# A minibinder against molybdopterin-guanine dinucleotide biosynthesis protein B

The surface covered by this 77-residue binder lay in the C-terminal half of molybdopterin-guanine dinucleotide biosynthesis protein B from Burkholderiales. It consisted mostly of loops, with prolines, leucines and phenylalanines set among charged residues. All structures and binding changes described here are computational predictions, not experimental observations.

Target sequence: MKVFGVSGHSGSGKTTMIEAMLPELSTLGVRTSVIKHTHHDFPVEPPGKDSARFRASGAYEVMVCSAHRYAIVRELNGTDVPTLDEQLARLAPCDLVLVEGYHDYPIPRMEVFRHAVGHDPRCLADPHLVALASDESLPFKPEVWPLNEPAQIARLICQYLQIDTVGRGG

Starting binder: MITIEELKEKTKGYDPEGLEELSGVSDDLIRSFLRAYLKAVFEDPENLEEHIEAFRFLYAAAKARGLKIEFEELEKQ

Predicted structure:
Amino acid sequence: MKVFGVSGHSGSGKTTMIEAMLPELSTLGVRTSVIKHTHHDFPVEPPGKDSARFRASGAYEVMVCSAHRYAIVRELNGTDVPTLDEQLARLAPCDLVLVEGYHDYPIPRMEVFRHAVGHDPRCLADPHLVALASDESLPFKPEVWPLNEPAQIARLICQYLQIDTVGRGG
Amino acid sequence: MITIEELKEKTKGYDPEGLEELSGVSDDLIRSFLRAYLKAVFEDPENLEEHIEAFRFLYAAAKARGLKIEFEELEKQ
Repeated sequence: MKVFGVSGHSGSGKTTMIEAMLPELSTLGVRTSVIKHTHHDFPVEPPGKDSARFRASGAYEVMVCSAHRYAIVRELNGTDVPTLDEQLARLAPCDLVLVEGYHDYPIPRMEVFRHAVGHDPRCLADPHLVALASDESLPFKPEVWPLNEPAQIARLICQYLQIDTVGRGG
Repeated sequence: MITIEELKEKTKGYDPEGLEELSGVSDDLIRSFLRAYLKAVFEDPENLEEHIEAFRFLYAAAKARGLKIEFEELEKQ
């Protein structure tokens, strides 16, 4: 299981890039999972559903399972937030995990950069930065990957991580 | 481990070929990357030489187009 970070300022297009790469990675025969860090509380289910009621009534963890998918929701109740490593350990085996956020973790990453967003590049001082995914063309390190070509970026990520792709599957 | 004076010295007399590759890049973008690479020079020693090269190339491009670049202003972020 290989891990690759997707970083950048809010509004740079990180989520859009991940969304665009996922079908391309699937076409390459790469089973990919996603971890997203969020600073805000988030609803897992609509209020009033049985699982939400169980959690509100004090269930430590609730599992909901159907023929199509399952989910496990654990209330942290003031305990420590799981580390990225702990989150990775809970994923089923896969070829690649894309991580949105976690800028301080020591994983290889690209920064999605758009000058129009109005911020300086975020990650140039990070020794784990592999590339800048940008619409700007710059002739020096880190390597610039073409922002509007998610299929090419997916291939470059697999090449960097030495993940076998369609060539092996073909 | 480089000091600010050592970095300044590496920009003196540096006159690279290829500055026209930045001709379509705005002044604001040059300043933005100068700030980011200055930070990288001091915070990422594993890639020091690459960061120095990027910084001084951008600095030469800024000078060639008449931009006034002061290291104190670059350090303010």

The binder's third helix ran along target P121 and L124, while its fourth lay against target P139, F140 and K141. Each mutant was built on, and compared with, the parent sequence, meaning the best design up to that point.

## 1. A40L

With A40L, predicted affinity fell sharply. The binder's alanine, in helix 3, had rested against target L124 and A125, and the mutant could not be placed reliably on the target. Leucine probably needed more room than this close approach allowed.

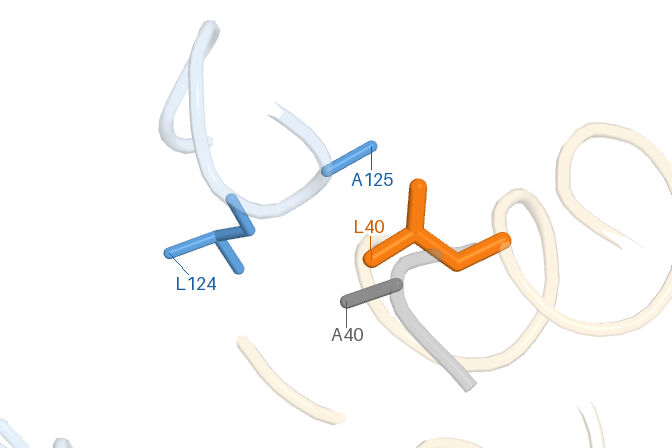
A40L beside target L124 and A125, with the old side chain gray, the new one orange and target residues blue. Dashes in these pictures mark polar contacts in a single prediction; the text goes by what most predictions agree on, which may be fewer bonds.

## 2. K39Q and D44Y

The predicted effect of K39Q with D44Y was negative, and the binding arrangement became uncertain. Binder K39, in helix 3, had made no lasting target contact, whereas the loop residue D44 had touched target A125 and P127. A bulky ring may have fitted poorly there, although either mutation could have contributed.

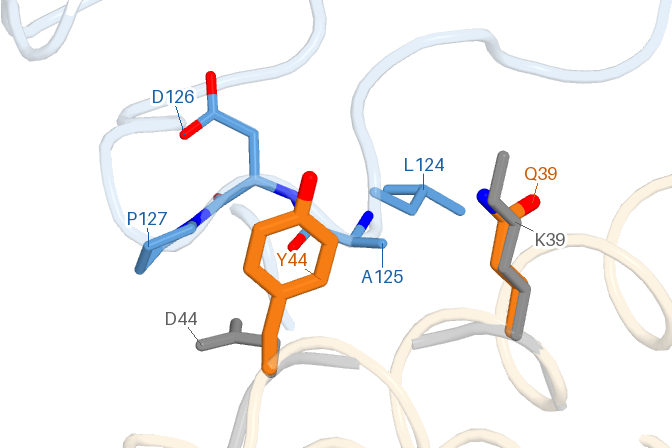
D44Y and K39Q near target L124, A125, D126 and P127, with the mutant overlaid on the parent's pose.

## 3. E50S and L58R

Combining E50S and L58R in helix 4 lowered predicted affinity steeply, leaving no dependable binding geometry. Binder E50 had lain against target K141, and L58 against target F140. Losing an acid near the lysine and putting a charge beside the aromatic ring were both plausible costs.

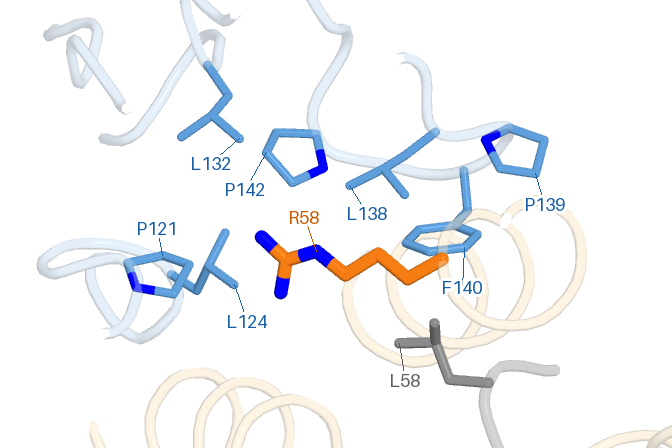
L58R near target L138, P139 and F140, with the mutant superimposed on the parent's pose.

## 4. K8R

K8R left predicted affinity essentially unchanged. Neither basic side chain, on the binder's first helix, engaged the target steadily. Elsewhere, binder A40 lost its contact with target L124 at no evident cost.

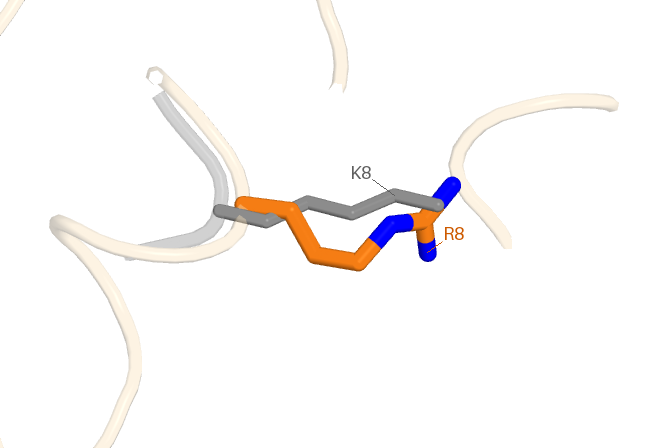
K8R, with no target residue near enough to be drawn.

## 5. L29F and E50G

Together, L29F and E50G had a neutral predicted effect. In helix 3, phenylalanine kept the leucine's contacts with target F113, H115 and E136 and also reached L138. Glycine gave up the contact with target K141, and binder A40 lost touch with target L124. Gains and losses may have cancelled, and neither mutation was kept.

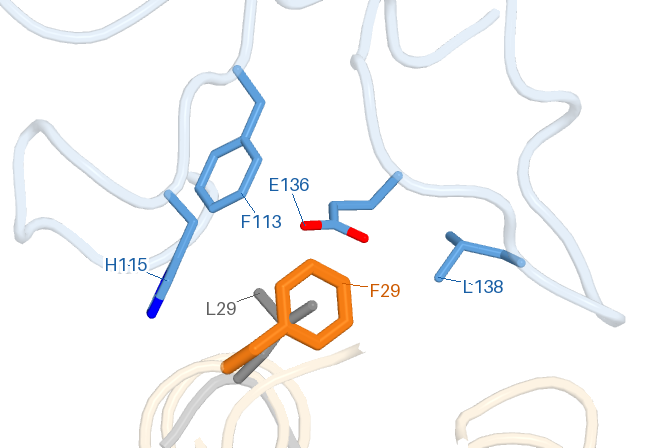
L29F among target F113, H115, E136 and L138.

## 6. A36F and F57Y

A36F with F57Y had a strongly negative predicted effect. Binder A36, in helix 3, had sat against target P121 and L124, and F57, in helix 4, against target P139 and F140. The mutant's placement was unreliable. Crowding from a ring in place of a methyl group seemed the likelier cause, but the tyrosine's added hydroxyl could not be excluded.

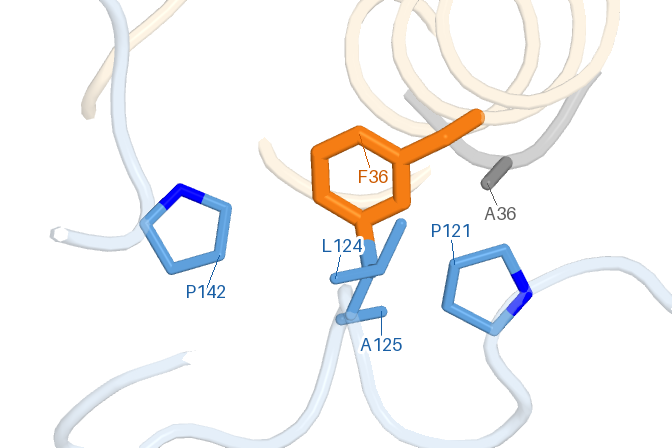
A36F near target P121, L124, A125 and P142.

## 7. L29S and F33W

Predicted affinity dropped a long way when L29S was paired with F33W, and no convincing complex emerged. Binder F33, in helix 3, had nestled among target F113, P121, L124, L132 and L138, with L29 covering the neighbouring F113, H115 and E136. Tryptophan may have overfilled this hydrophobic patch, while serine would have offered little nonpolar surface at its edge.

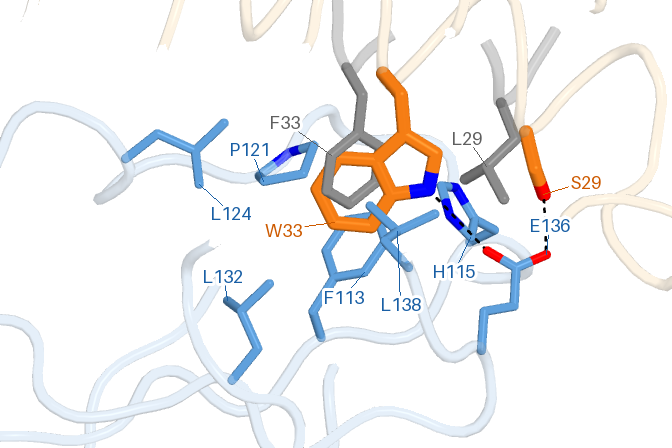
F33W and L29S with target F113, H115, P121, L124, L132, E136 and L138.

## 8. N47Y and A54P

For N47Y with A54P, the predicted effect was negative and the binder's position doubtful. Its loop residue N47 had only grazed target P127, while A54 had met target F140. Proline lacks the backbone NH needed for helical hydrogen bonding and may have distorted helix 4, though the tyrosine's share remained unknown.

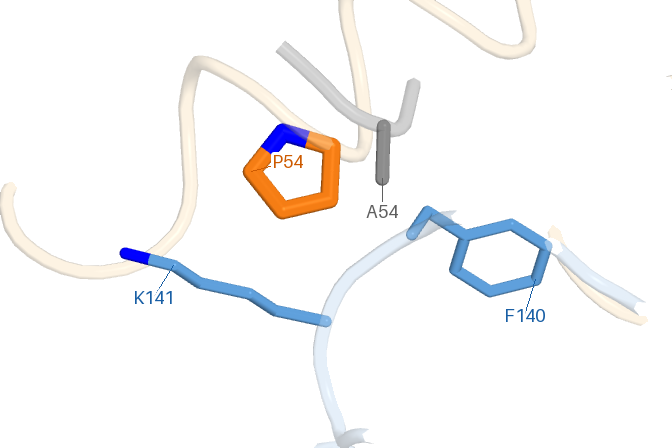
A54P beside target F140 and K141.

## 9. F33R

F33R alone brought a large fall in predicted affinity, with no trustworthy placement of the binder. The phenylalanine had occupied the nonpolar patch around target F113, L124 and L132. Arginine there would presumably have buried a charge while giving up the ring's close fit.

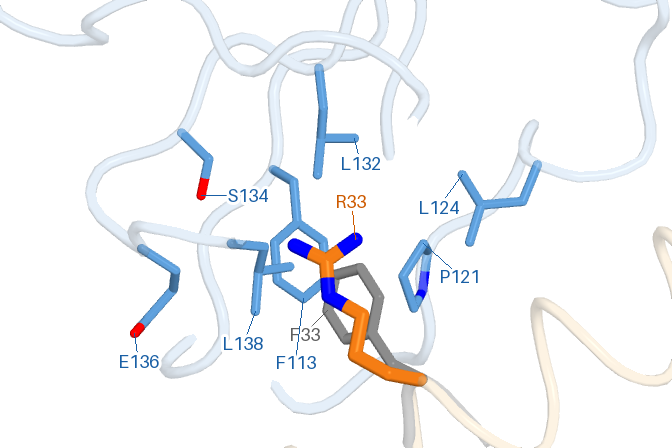
F33R near target F113, P121, L124, L132 and L138, with the mutant overlaid on the parent's pose.

## 10. L29R and A40L

The pairing of L29R and A40L was strongly negative for predicted binding. The parent's contacts, from L29 to target F113, H115 and E136 and from A40 to target L124 and A125, gave way to an uncertain arrangement. A40L had already done comparable damage alone, so little could be concluded about the arginine.

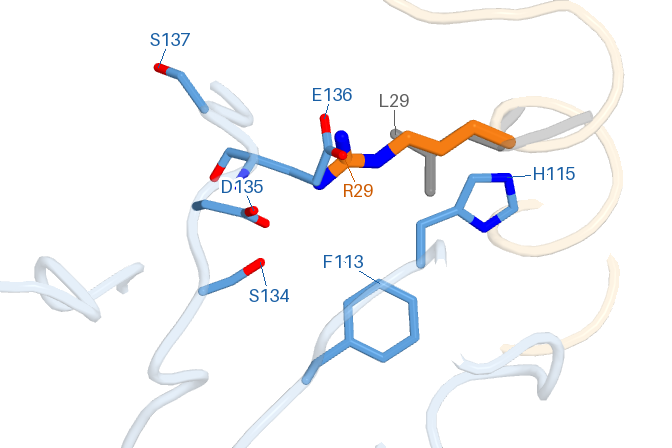
L29R near target F113, H115 and E136, with the mutant superimposed on the parent's pose.

## 11. E21D and Q77L

Predicted affinity held about level with E21D and Q77L. In binder helix 2, glutamate had leaned on target P139, whereas the shorter aspartate only brushed S137 and P139. At the binder's C-terminus, leucine lost the glutamine's faint contact with target D120. These peripheral contacts apparently mattered little.

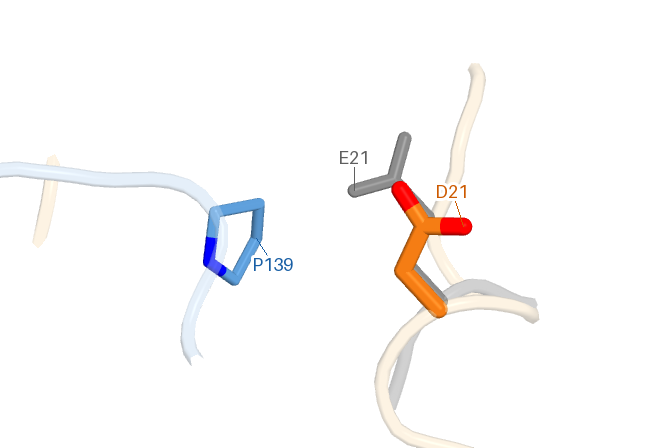
E21D next to target P139.

## 12. L29M and L58Y

With L29M and L58Y, predicted affinity fell. Methionine preserved the contacts with target F113, H115 and E136. Tyrosine exchanged the leucine's contact with target F140 for one with P139, including a hydrogen bond to its backbone, and binder E50 parted from target K141. The new bond may not have repaid those losses, though the two mutations were not separated.

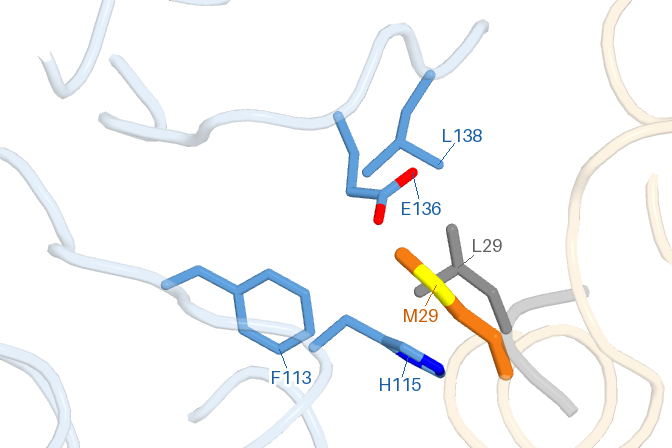
L29M among target F113, H115, E136 and L138.

## 13. E50D

E50D raised predicted affinity, and this mutant became the parent sequence. Aspartate lay against target K141 as glutamate had, while binder L29 lost its contact with target F113. The shorter acid may have sat more favorably beside the lysine, but the contacts did not explain the gain.

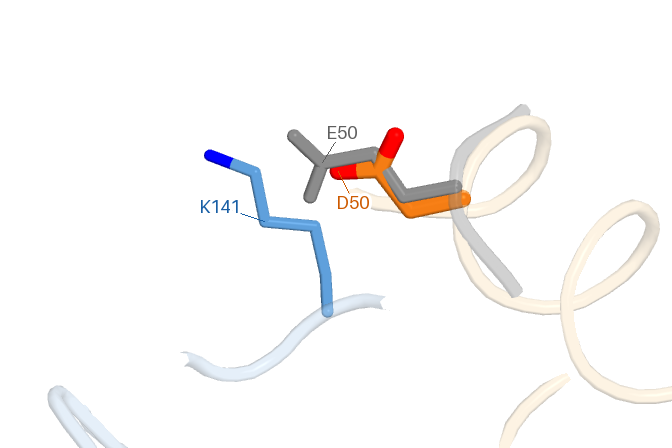
E50D beside target K141.

## 14. R35K

R35K had a negative predicted effect. Both side chains formed a salt bridge from binder helix 3 to target D120, so the contacts alone offered no explanation. Arginine's flat guanidinium group can make paired hydrogen bonds with a carboxylate, which may have given it the advantage.

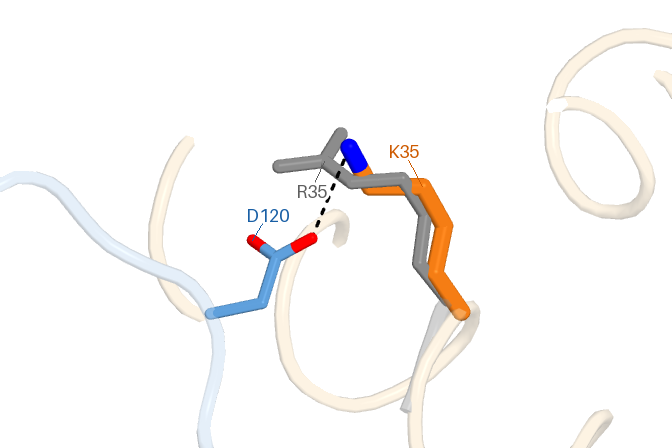
R35K facing target D120.

## 15. E21K and F57M

Predicted affinity rose with E21K and F57M, and both joined E50D in the parent sequence. Lysine kept the contact with target P139, methionine kept those with P139 and F140, and binder L22 newly reached target F140. Flexible methionine may have let the surfaces settle together, or lysine may have suited the nearby target E136. Neither could be credited alone.

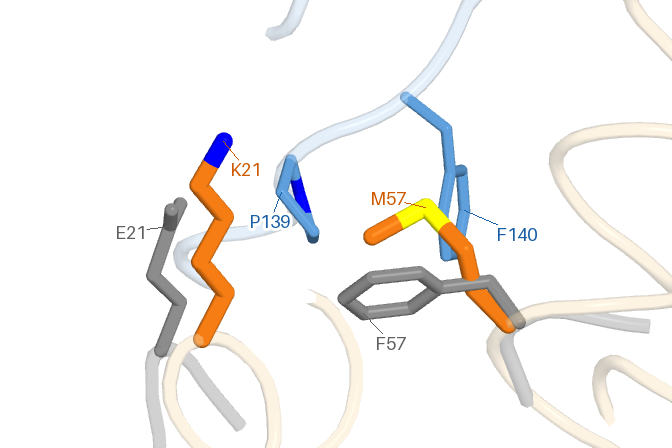
F57M and E21K around target P139 and F140.

## 16. V25K and L38M

The predicted effect of V25K with L38M was positive, and both were carried forward. In a binder loop, valine had only skimmed target S137 and L138. Lysine formed a salt bridge with target E136 and a hydrogen bond to the S137 backbone, and binder F33 gained contact with target F140. Position 38, in helix 3, had no steady target contact before or after. The lysine was therefore the likelier source of the gain, though it was not tested alone.

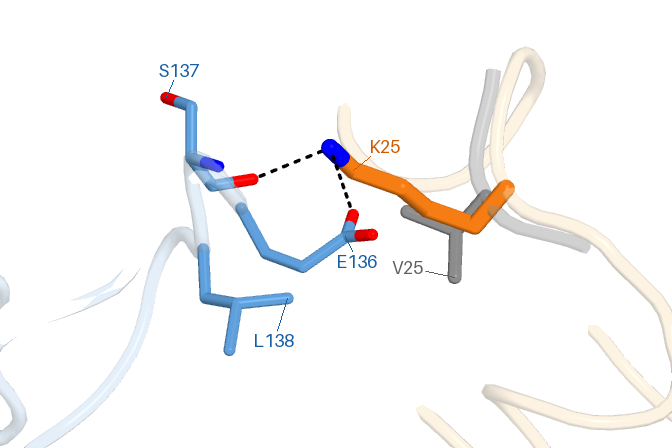
V25K with target E136, S137 and L138.

## 17. R65K

R65K made no clear difference to predicted affinity and was not retained. Neither residue, in binder helix 4, held a contact with the target. A hydrogen bond appeared between binder S26 and target H115 without evident benefit.

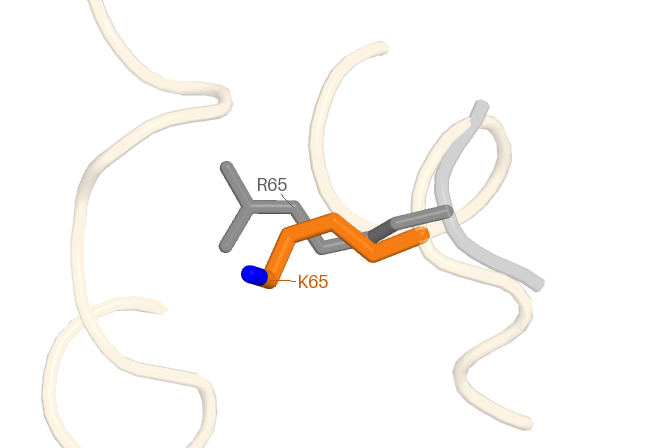
R65K, with no target residue close enough to show.

## 18. I4L and K12E

After I4L and K12E, predicted affinity stayed much the same, and the parent sequence stood. These positions, in binder helix 1 and the following loop, remained clear of the interface. Binder E46 picked up a contact with target P127, while binder F33 lost its contact with target F140.

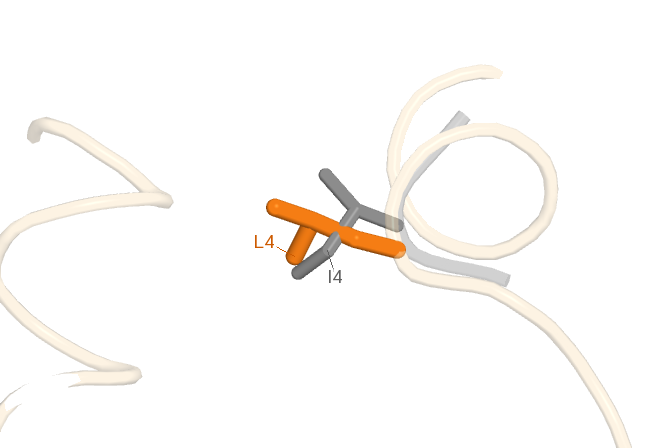
I4L, with no target residue within drawing range.

## The resulting design

The best design was mutant 16, carrying E21K, V25K, L38M, E50D and F57M. Its predicted affinity was far above that of the starting binder, and its interface was modelled with confidence.

Final binder: MITIEELKEKTKGYDPEGLEKLSGKSDDLIRSFLRAYMKAVFEDPENLEDHIEAFRMLYAAAKARGLKIEFEELEKQ

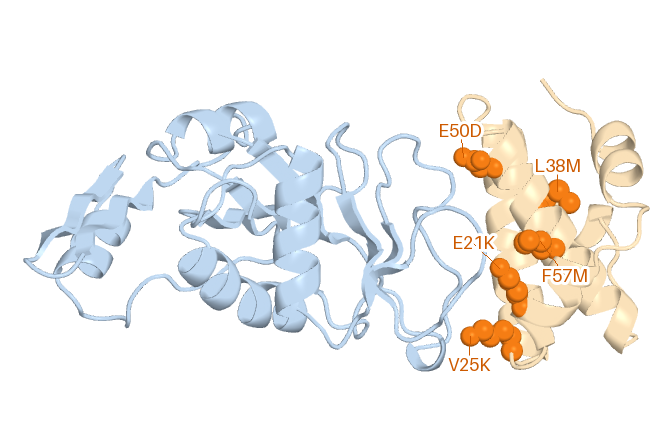
The final complex, with the target pale blue, the binder pale orange and side chains that differ from the start shown as orange spheres.

## What the predictions favor

The predictions favored a hydrophobic center, with phenylalanine at binder position 33 among target F113, P121, L124, L132 and L138. Binder L22, Y37, A54, M57 and L58 gathered around target F140, and Y37 also hydrogen-bonded to the target's K141 backbone. Small side chains appeared to suit binder positions 36 and 40, facing target L124. Binder position 29, beside target H115, kept its contacts as leucine, methionine or phenylalanine.

Around this center, the favored design matched the target's charges: binder R35 with target D120, binder K25 with target E136, and binder D50 near target K141. Binder S32 added a hydrogen bond to target D120, while binder K21 and D44 covered target P139 and P127, respectively.

Single mutations argued against leucine at binder position 40, arginine at 33 and lysine at 35. Evidence from paired mutations, and so less certain, counted against large rings at 36 and 44, tryptophan at 33, proline at 54, and arginine or tyrosine at 58. Mutants changed only away from the interface offered no predicted gain.